An arginine on one of the target's helices stands out in this site, where it meets the light chain of an antibody Fv through both a salt bridge and a hydrogen bond. The target is a DUF2188 domain-containing protein from Alphaproteobacteria. All structures and binding outcomes here are computed predictions, untested by experiment.

Target sequence: MPRFEIIYSDEPTSRALSSDSVVARNRIDAADKAMAGLKYAQLQNGAKCYRVIDGHGMVVTRGPKDAARVDT

Starting Fv: VH: QVQLQQPGAELVKPGASVRLSCKASGYTFTSYQMYWVRQRPGQGLQSIGGIDPLDGSTNFNERFKTKATLTVDKSSSIAYLQLNSLTSEDSAVYYCTRLSLEDAIGAFDYWGQGTLVTVSA VL: DIQMTQTTSSLSASLGDRVTISCRASQDIDNDLNWYQQKPDGTVKLLIYYANNLQSGVSSRFSGSGSGTDYSLTIKNLEQEDIATYFCQQNDDYPYTFGGGTKLEIK

Computed backbone of the complex, before any changes:
């Protein structure tokens, strides 16, 4: 299964407050794992958002839904 | 409103290079990846590659890795596709399109009108 | 690369009809499948994302269904403005790939 990096942050594109590395089936499975990890990150450093980065270095998903929205 | 503006056409000679522009407006440019999609006459859509304007990271379809270069100008909100060593096989419409990752979306939610590139002697 | 197949390259239907356009992926893509409309003038817009979610501003006459490797776009109550080519696209793994398209004509 591919490996993904997860960045936890205050805002959708801001610097990392913490990060993690997970193995997941795809970007959607990785997002589920990132949501679970966000709870812990929130307690440790106040993170509100996650973004998931694939093995090519590209962001492939982000959340949570409302926190990831930046154009409204 | 989100808009992606592209010039309508480019006429170029074989062996030359061309740089196609895509001017973004109506959203935060650095928050969405920009992808480029080619459509040859009478054919379907083919992804060329994408760029994250935040950090300049790129992802290429292997078929285009040596043909294409992707860059951005963050201050003017413009994405660029440069095509090198043009041949008649490169004659096509080239679209820019924005990748949305919000709300479990992984989809190209806004498209430019496309630039018709014609490679002719 | 994940290959996307639309076996019907063109189809003809009457105003008011219901049509279904099929798309098959070469592997399970976990509903990570989108549908686009390309008008004759070349204008492209997103219709459906993540298999069955209607994009904002798109008519409820469009709907998506399917799972695994097999997906469909349904257009009900066909209107003249539905003359277009329809493409599926997978977003599960890079390179993101499109089906060959299905051209819809109104007879």
């Amino acid at each position: 299964m591919p490996r993904f990096e997860i960045i936890y942050s205050d805002e959708p594109t801001s610097r990392a407050l913490s990060s993690d590395s997970v193995v997941a089936r795809n970007r959607i499975d990785a997002a589920d794992k990132a949501m679970a990890g966000l709870k812990y990150a929130q307690l440790q450093n106040g993170a509100k958002c996650y973004r998931v980065i694939d093995g090519h270095g590209m962001v492939v998903t982000r959340g949570p839904k409302d926190a990831a929205r930046v154009d409204t | 409103q989100v808009q992606l503006q592209q010039p309508g056409a480019e006429l170029v000679k074989p062996g030359a290079s061309v740089r196609l522009s895509c001017k973004a407006s109506g959203y935060t440019f650095t928050s969405y990846q920009m992808y480029w999609v080619r459509q040859r006459p009478g054919q379907g859509l083919q992804s060329i590659g994408g760029i994250d304007p935040l950090d300049g990271s790129t992802n290429f379809n292997e078929r285009f890795k040596t043909k294409a270069t992707l860059t951005v100008d963050k201050s003017s909100s413009i994405a660029y596709l440069q095509l090198n060593s043009l041949t008649s096989e490169d004659s096509a419409v080239y679209y820019c399109t924005r990748l949305s990752l919000e709300d479990a979306i992984g989809a190209f939610d806004y498209w430019g009108q496309g630039t018709l590139v014609t490679v002719s002697a | 690369d994940i290959q996307m197949t639309q076996t019907t390259s063109s189809l003809s239907a009457s105003l008011g009809d219901r049509v279904t356009i099929s798309c098959r992926a070469s592997q399970d893509i976990d509903n990570d499948l989108n549908w686009y409309q390309q008008k004759p003038d070349g204008t492209v817009k997103l219709l459906i994302y993540y298999a069955n979610n209607l994009q904002s501003g798109v008519s409820s006459r469009f709907s998506g269904s399917g799972s695994g490797t097999d997906y469909s776009l349904t257009i009900k109550n066909l209107e003249q403005e539905d003359i277009a080519t329809y493409f599926c696209q997978q977003n599960d793994d890079y390179p993101y790939t499109f089906g060959g398209g299905t051209k819809l004509e109104i007879k």

H: and L: mark the binder's heavy and light chains, and unprefixed residues belong to the target. Numbering is sequential along each chain rather than by an antibody scheme.

The arginine is R27, and its partners are L:D32 and the backbone of L:N91. The heavy chain covers M58, the V60–R62 stretch of strand and the C-terminal tail around V70 and D71. Each trial modifies the incumbent, the best design so far, and is compared with it.

## Trial 1

If H:L101P is made in CDR-H3, predicted binding goes down. The leucine packs against V59, V60 and T61. Proline shifts to T61 and R62 and forms backbone hydrogen bonds with both, while the H:L54–T13 and L:N91–R27 contacts disappear. The new bonds apparently do not offset these losses and the missing nonpolar contact with the valines.

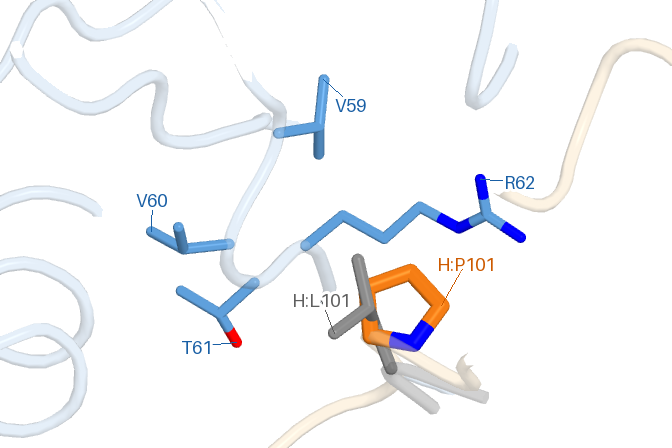
H:L101P beside V59, V60, T61 and R62, with the old side chain in gray, the new one in orange and target residues in blue. The close-ups each come from a single predicted structure, whose polar contacts are dashed; a bond that most other predictions lack is treated as absent in the text.

## Trial 2

When H:G106H/L:D92E/L:Y96M is introduced, modelled binding is weakened. In CDR-H3, histidine packs against R27 and V60, where glycine only grazed R27. Both CDR-L3 positions lose their faint contacts, with N26 and V60 respectively. L:Y94 gains a hydrogen bond to D54, but H:Q33 stops packing on M58. No single substitution can be assigned the decline.

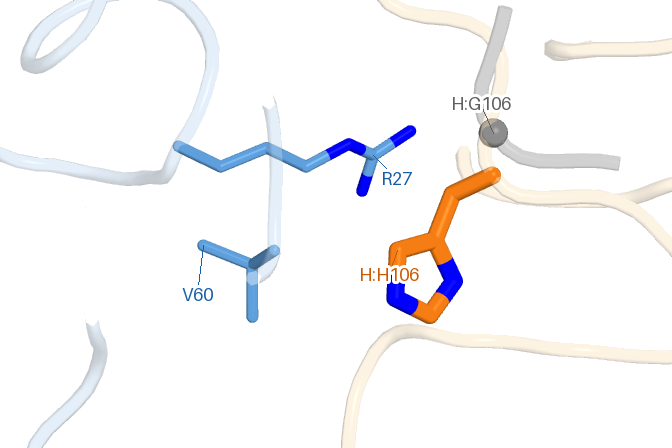
H:G106H with R27 and V60.

## Trial 3

H:S31K, in CDR-H1, leaves predicted binding about as it is, and the incumbent stays. Lysine retains the hydrogen bond to R62, as befits a bond made through the binder's backbone. Packing on V70 is lost, while H:E102 gains contact with K65. The serine side chain appears dispensable.

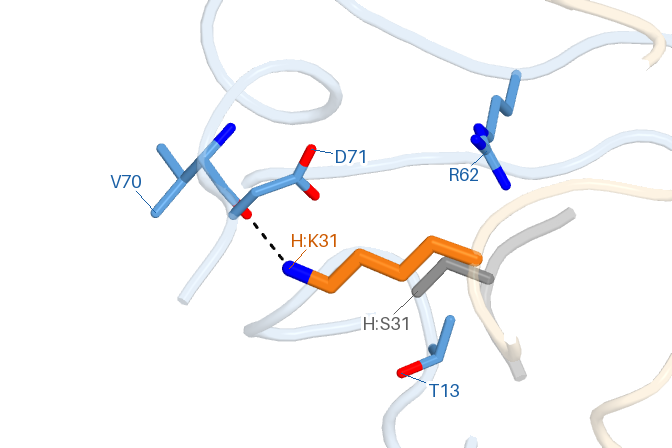
H:S31K with T13, R62, V70 and D71.

## Trial 4

Given H:Y35H, the variant is expected to roughly equal the incumbent in binding, and it is not kept. This CDR-H1 tyrosine only brushes M58, and the smaller histidine makes no persistent target contact. There is probably little to lose at so peripheral a position.

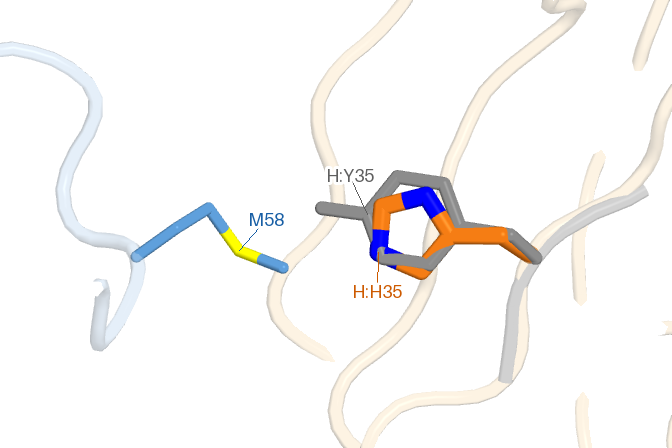
H:Y35H near M58.

## Trial 5

Carrying H:Y32R/H:L101F/L:D92P, the binder forms a weaker predicted interaction than the incumbent. In CDR-H1, tyrosine packs on V70 and D71 and hydrogen-bonds to D71. Arginine gives up these contacts and sits near the like charge of R62. The proline only grazes R27, and L:D30 loses its hydrogen bond to N26.

Phenylalanine keeps the leucine's packing, extends it to R62 and adds backbone bonds to T61 and R62, while H:E102 and H:A104 gain contact with K65 and I28. The losses at position 32 may outweigh these gains, although the effects are not separated.

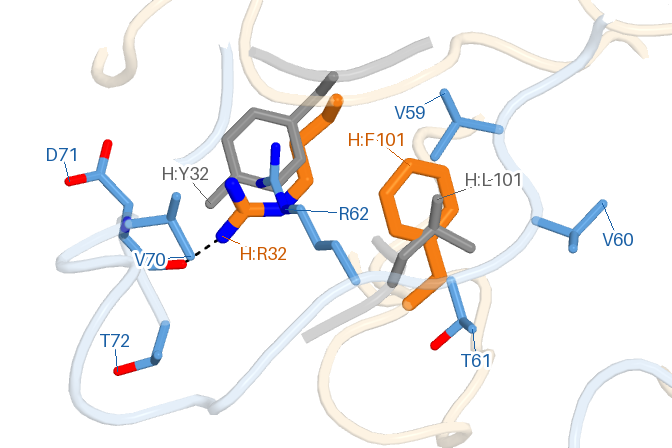
H:L101F and H:Y32R with V59–R62 and V70–T72.

## Trial 6

With H:Y32K/H:D103T/L:D30E, predicted binding goes down sharply. Lysine loses the tyrosine's hold on V70 and D71. In CDR-H3, threonine leaves K65 for the helix at R27, I28 and A31. In CDR-L1, glutamate keeps the hydrogen bond to N26 but not the salt bridge with R25.

The backbone bonds from H:S31 to R62 and from L:N91 to R27 also vanish. New contacts with R62 from H:D52 and H:L101 do not appear to make up for so widespread a rearrangement.

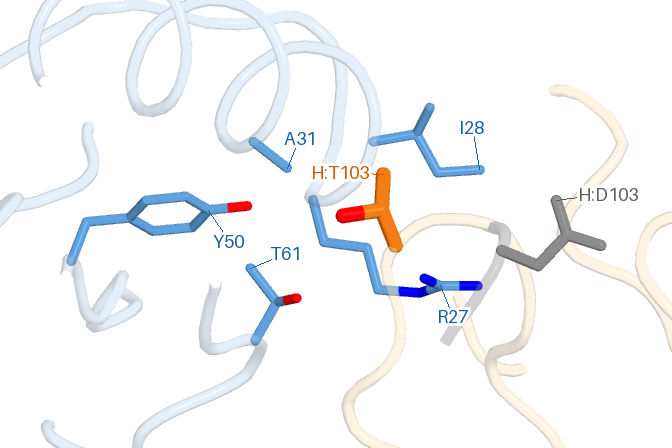
H:D103T with R27, I28, A31, Y50 and T61, the old binder laid onto the new pose.

## Trial 7

When H:S31E/H:Y32L/H:D103N is introduced, predicted binding is greatly weakened. The original residues engage R62, V70, D71 and K65, but the variant has no reliably modelled placement, so its contacts cannot be read. Losing the tyrosine's hydroxyl and the acidic charge beside K65 are possible contributors.

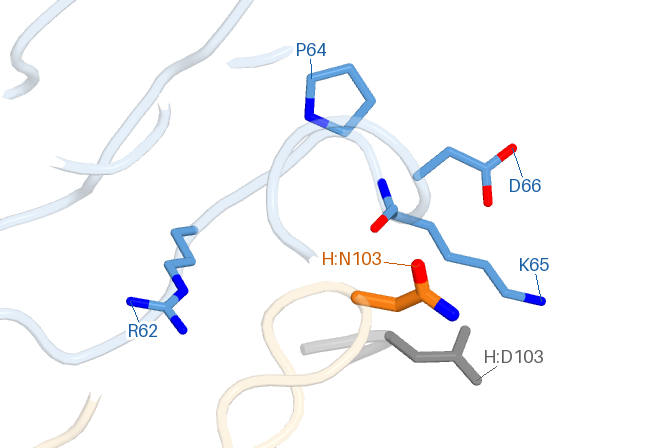
H:D103N with R62, P64, K65 and D66, the variant laid onto the earlier design's pose.

## Trial 8

What H:Y32R alone does to computed binding is weaken it. This time arginine forms a salt bridge with D71, and the H:I105 backbone gains a hydrogen bond to R27, but the ring's packing on V70 and D71 is gone. Complementary charge seems an insufficient replacement for a side chain that both packs and hydrogen-bonds.

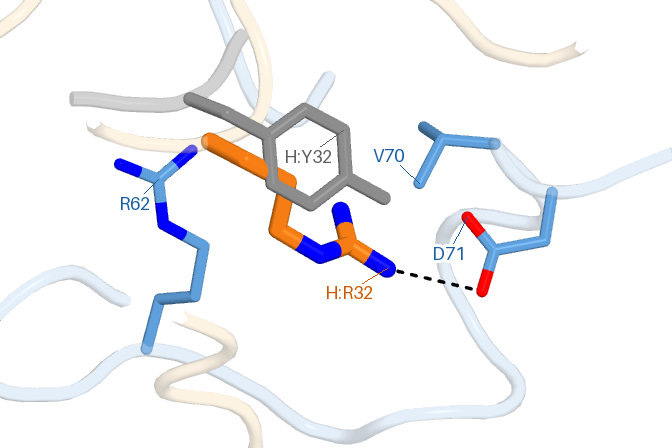
H:Y32R with R62, V70 and D71.

## Trial 9

Given H:N59S, in CDR-H2, the variant is expected to fall short of the incumbent. Serine packs on M58 as asparagine does, and backbone bonds appear from H:L101 to R62 and from H:I105 to R27. The shorter side chain may cover the methionine less well, but the contacts do not explain the decline.

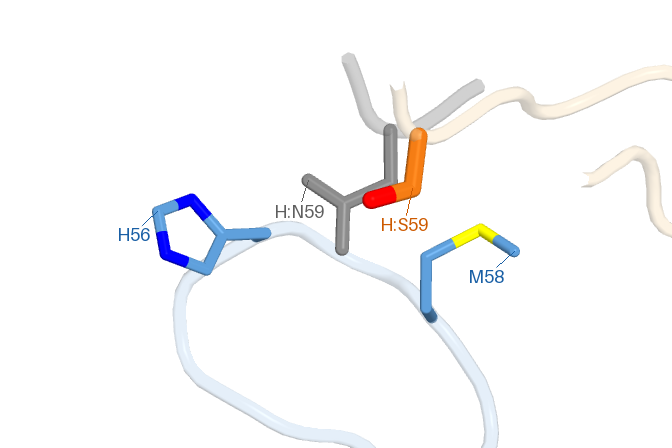
H:N59S with H56 and M58.

## Trial 10

Carrying H:E102D, in CDR-H3, the binder forms a stronger predicted interaction and becomes the incumbent. Glutamate packs on R69 and forms a salt bridge with it, whereas the shorter aspartate rests against K65. The R69 pairing therefore appears unnecessary. The loop may seat better with this side chain near K65, though that is uncertain. The H:I105–R27 backbone bond also appears, but it occurs in the less favorable variants of trials 8 and 9 too.

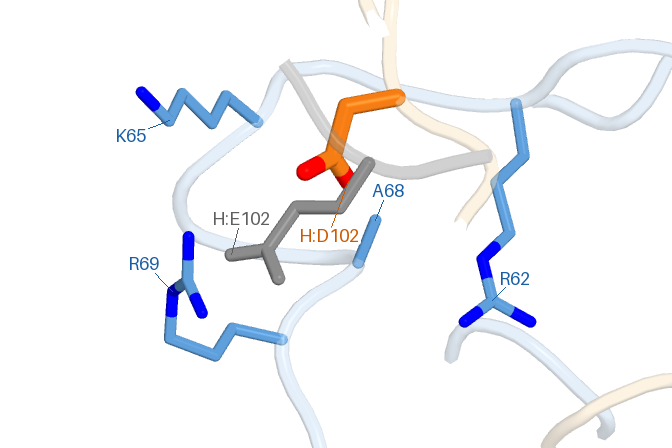
H:E102D with R62, K65, A68 and R69.

## Trial 11

If H:S31G/H:D102W/L:Y50N is made, predicted binding goes up, and all three substitutions are carried forward. Where aspartate met only K65, tryptophan packs against P12, R62, G63, P64, K65, A68 and V70. Its broad ring suits a surface of prolines, small nonpolar residues and the aliphatic parts of basic side chains.

Glycine loses serine's contact with V70 and its bond to R62, and the CDR-L2 asparagine loses tyrosine's packing on I28. Elsewhere, L:D32 picks up I28, the H:A104 backbone bonds to T61, and an L:D92–N26 hydrogen bond is lost. Tryptophan is the likeliest source of the gain, but it is not tested alone.

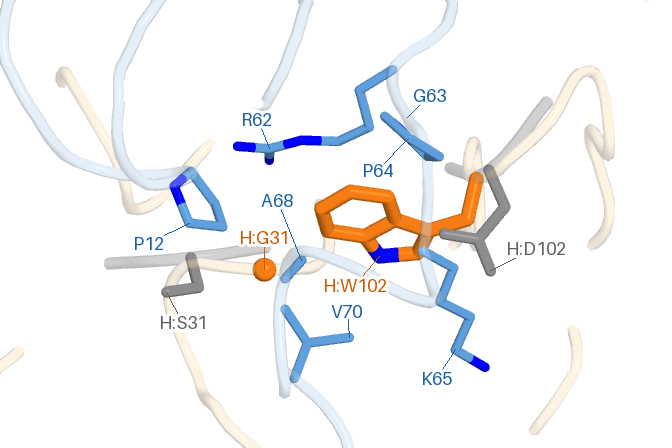
H:D102W and H:S31G with P12, R62–K65, A68 and V70.

## Trial 12

When H:Y32L is introduced into the new incumbent, modelled binding is weakened. Leucine still packs on V70 but cannot hydrogen-bond to D71. H:W102 also loses P12 and P64, and H:D103 loses P64, although H:Y27, H:G31 and H:D103 make new contacts with V70, R62 and Y50, respectively. Together with trial 8, this suggests that position 32 needs to engage both V70 and D71.

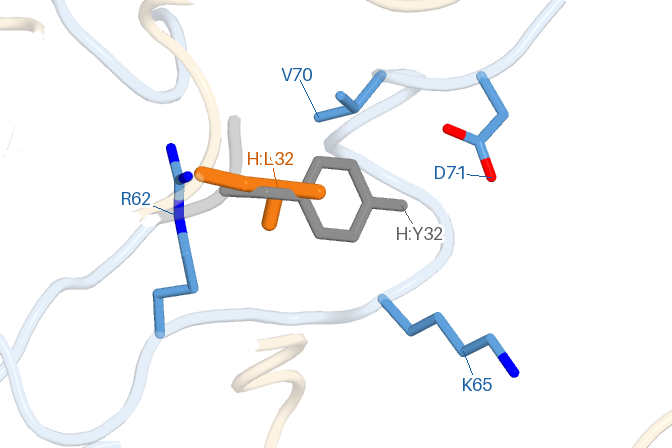
H:Y32L with R62, K65, V70 and D71.

## Trial 13

H:T30S/H:Y32K/L:D32Y weakens predicted binding by a wide margin. Position 30 in CDR-H1 is marginal before and after. Lysine keeps V70 but loses the hydrogen bond to D71, and the new CDR-L1 tyrosine keeps I28 but cannot replace the salt bridge with R27.

CDR-H3 also rearranges. It loses the H:L101–T61 and H:A104–R27 backbone bonds and the H:D103–K65 packing, while gaining other contacts with T61 and Y50. Removing polar anchors on both chains plausibly accounts for the size of the drop, though their shares are unknown.

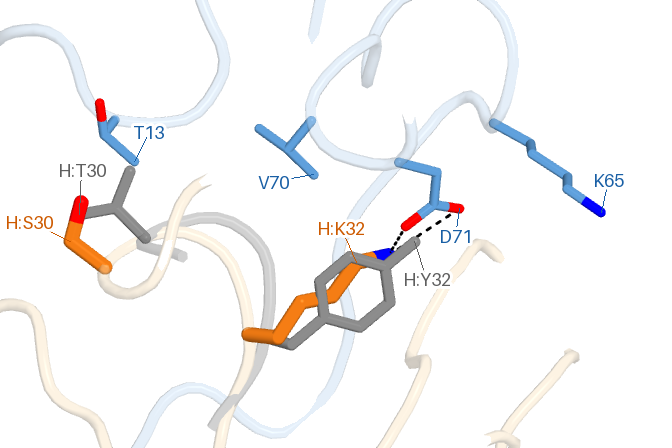
H:Y32K and H:T30S with T13, K65, V70 and D71.

## Trial 14

Given H:G106N, the variant is expected to bind less well than the incumbent. Asparagine packs on R27, which glycine only skims, but the backbone bonds to R27 from H:I105 and L:N91 are lost, as is L:D32's contact with I28. A side chain here probably crowds the arginine or alters the loop's shape, consistent with the histidine-bearing variant of trial 2.

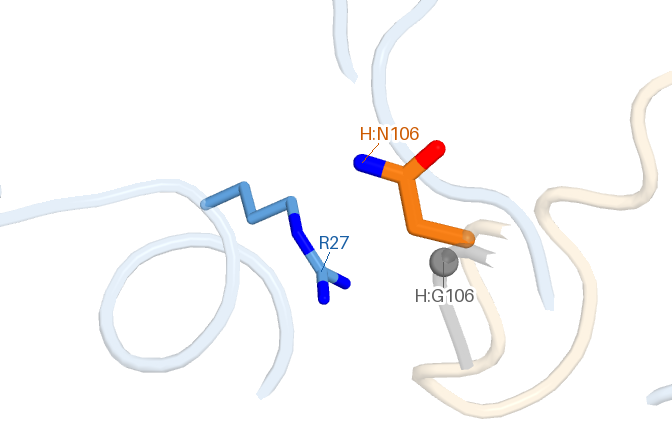
H:G106N beside R27.

## Trial 15

Carrying H:D52R, in CDR-H2, the binder forms a far weaker predicted interaction. Aspartate lightly touches M58 and V59, and arginine finds no lasting partner. Other residues even gain packing on I28, N26 and M58, so direct contacts do not explain the result. Charge reversal near R62, with which this aspartate pairs in trial 6, is a plausible cause.

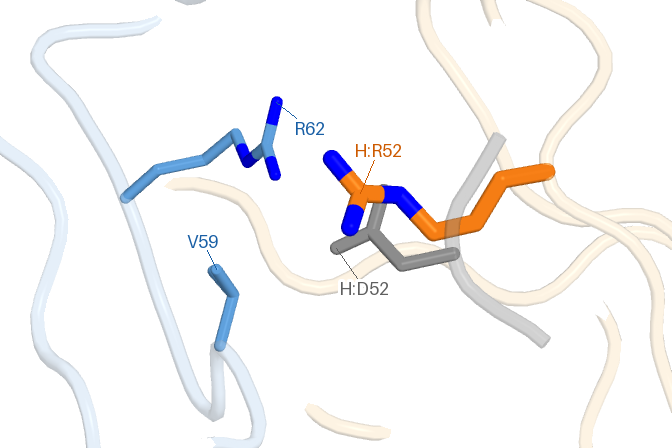
H:D52R with V59 and R62.

## Trial 16

With H:S57L/H:W102Q/H:A104L, predicted binding goes down. The CDR-H2 leucine turns a faint contact with G57 and M58 into packing. The CDR-H3 leucine adds packing on I28 and keeps the backbone bond to R27, but loses the one to T61.

Glutamine only skirts the surface that tryptophan covered, and H:D103 loses both its packing on P64 and its bond to the K65 backbone. The result supports a role for the large ring without isolating it.

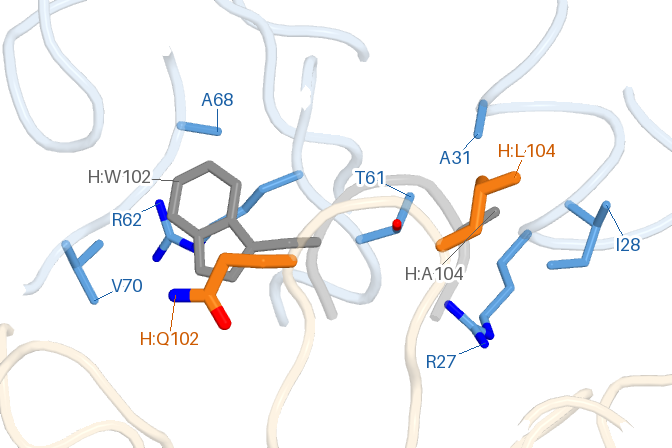
H:W102Q and H:A104L with R27, I28, A31, T61, R62, A68 and V70.

## Trial 17

When H:T28H is introduced in CDR-H1, predicted binding is left essentially unchanged, and the incumbent stays. Threonine only grazes V70, whereas histidine packs on it and makes hydrogen bonds with the backbones of R69 and V70. The cost of ordering a flexible tail might cancel these additions, but the contacts alone do not say.

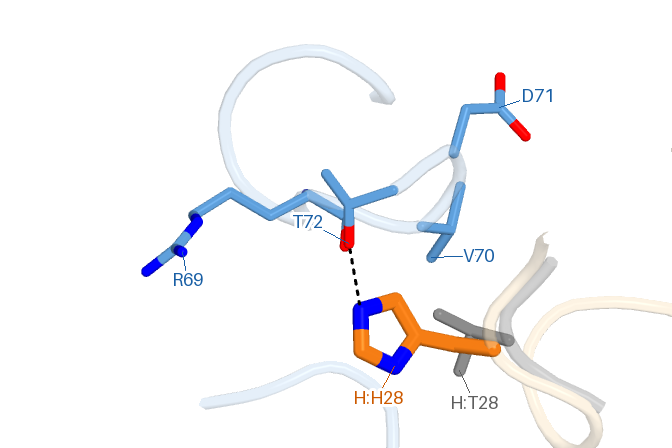
H:T28H with R69, V70, D71 and T72.

## The resulting design

The best design is that of trial 11, which differs from the start by H:S31G/H:E102W/L:Y50N. It is predicted to bind far better than the starting Fv, and its interface is modelled with confidence.

Final Fv: VH: QVQLQQPGAELVKPGASVRLSCKASGYTFTGYQMYWVRQRPGQGLQSIGGIDPLDGSTNFNERFKTKATLTVDKSSSIAYLQLNSLTSEDSAVYYCTRLSLWDAIGAFDYWGQGTLVTVSA VL: DIQMTQTTSSLSASLGDRVTISCRASQDIDNDLNWYQQKPDGTVKLLIYNANNLQSGVSSRFSGSGSGTDYSLTIKNLEQEDIATYFCQQNDDYPYTFGGGTKLEIK

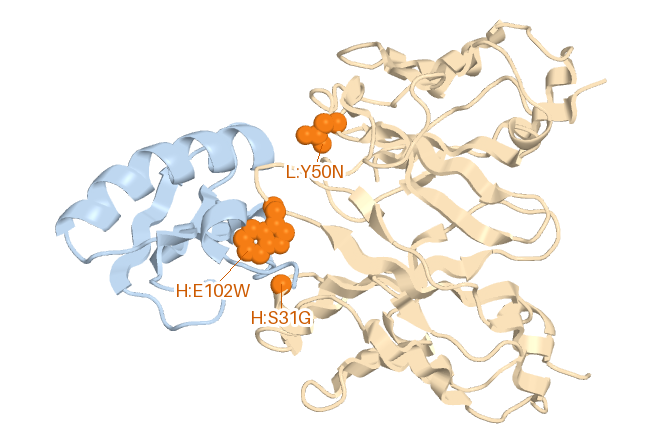
The whole final complex, with the target in pale blue, the binder in pale orange and the side chains that differ from the start as orange spheres.

## What the predictions favor

The predictions favor a CDR-H3 that follows the target's strand and reaches R27, with backbone hydrogen bonds from H:L101 through H:I105. The favored loop has leucine at H:101 against V60, a large aromatic at H:102 across P12, R62–K65, A68 and V70, aspartate at H:103 beside P64 and K65, and glycine at H:106 next to R27. The support for H:102 and H:103 comes from combined substitutions.

Around that loop, the predictions favor tyrosine at H:32 to engage both V70 and D71, aspartate at H:52 and asparagine at H:59 over M58. The light-chain aspartates L:D30 and L:D32 complement R25 and R27, although neither is varied alone. H:28, H:31 and H:35 each tolerate the single substitution tested.

The changes to avoid are a positive charge at H:52, proline at H:101, added bulk at H:106 and replacements at H:32 that serve only one of its partners. Added contacts often fail to improve predicted binding, particularly when they displace the existing ones around R27 and the tail.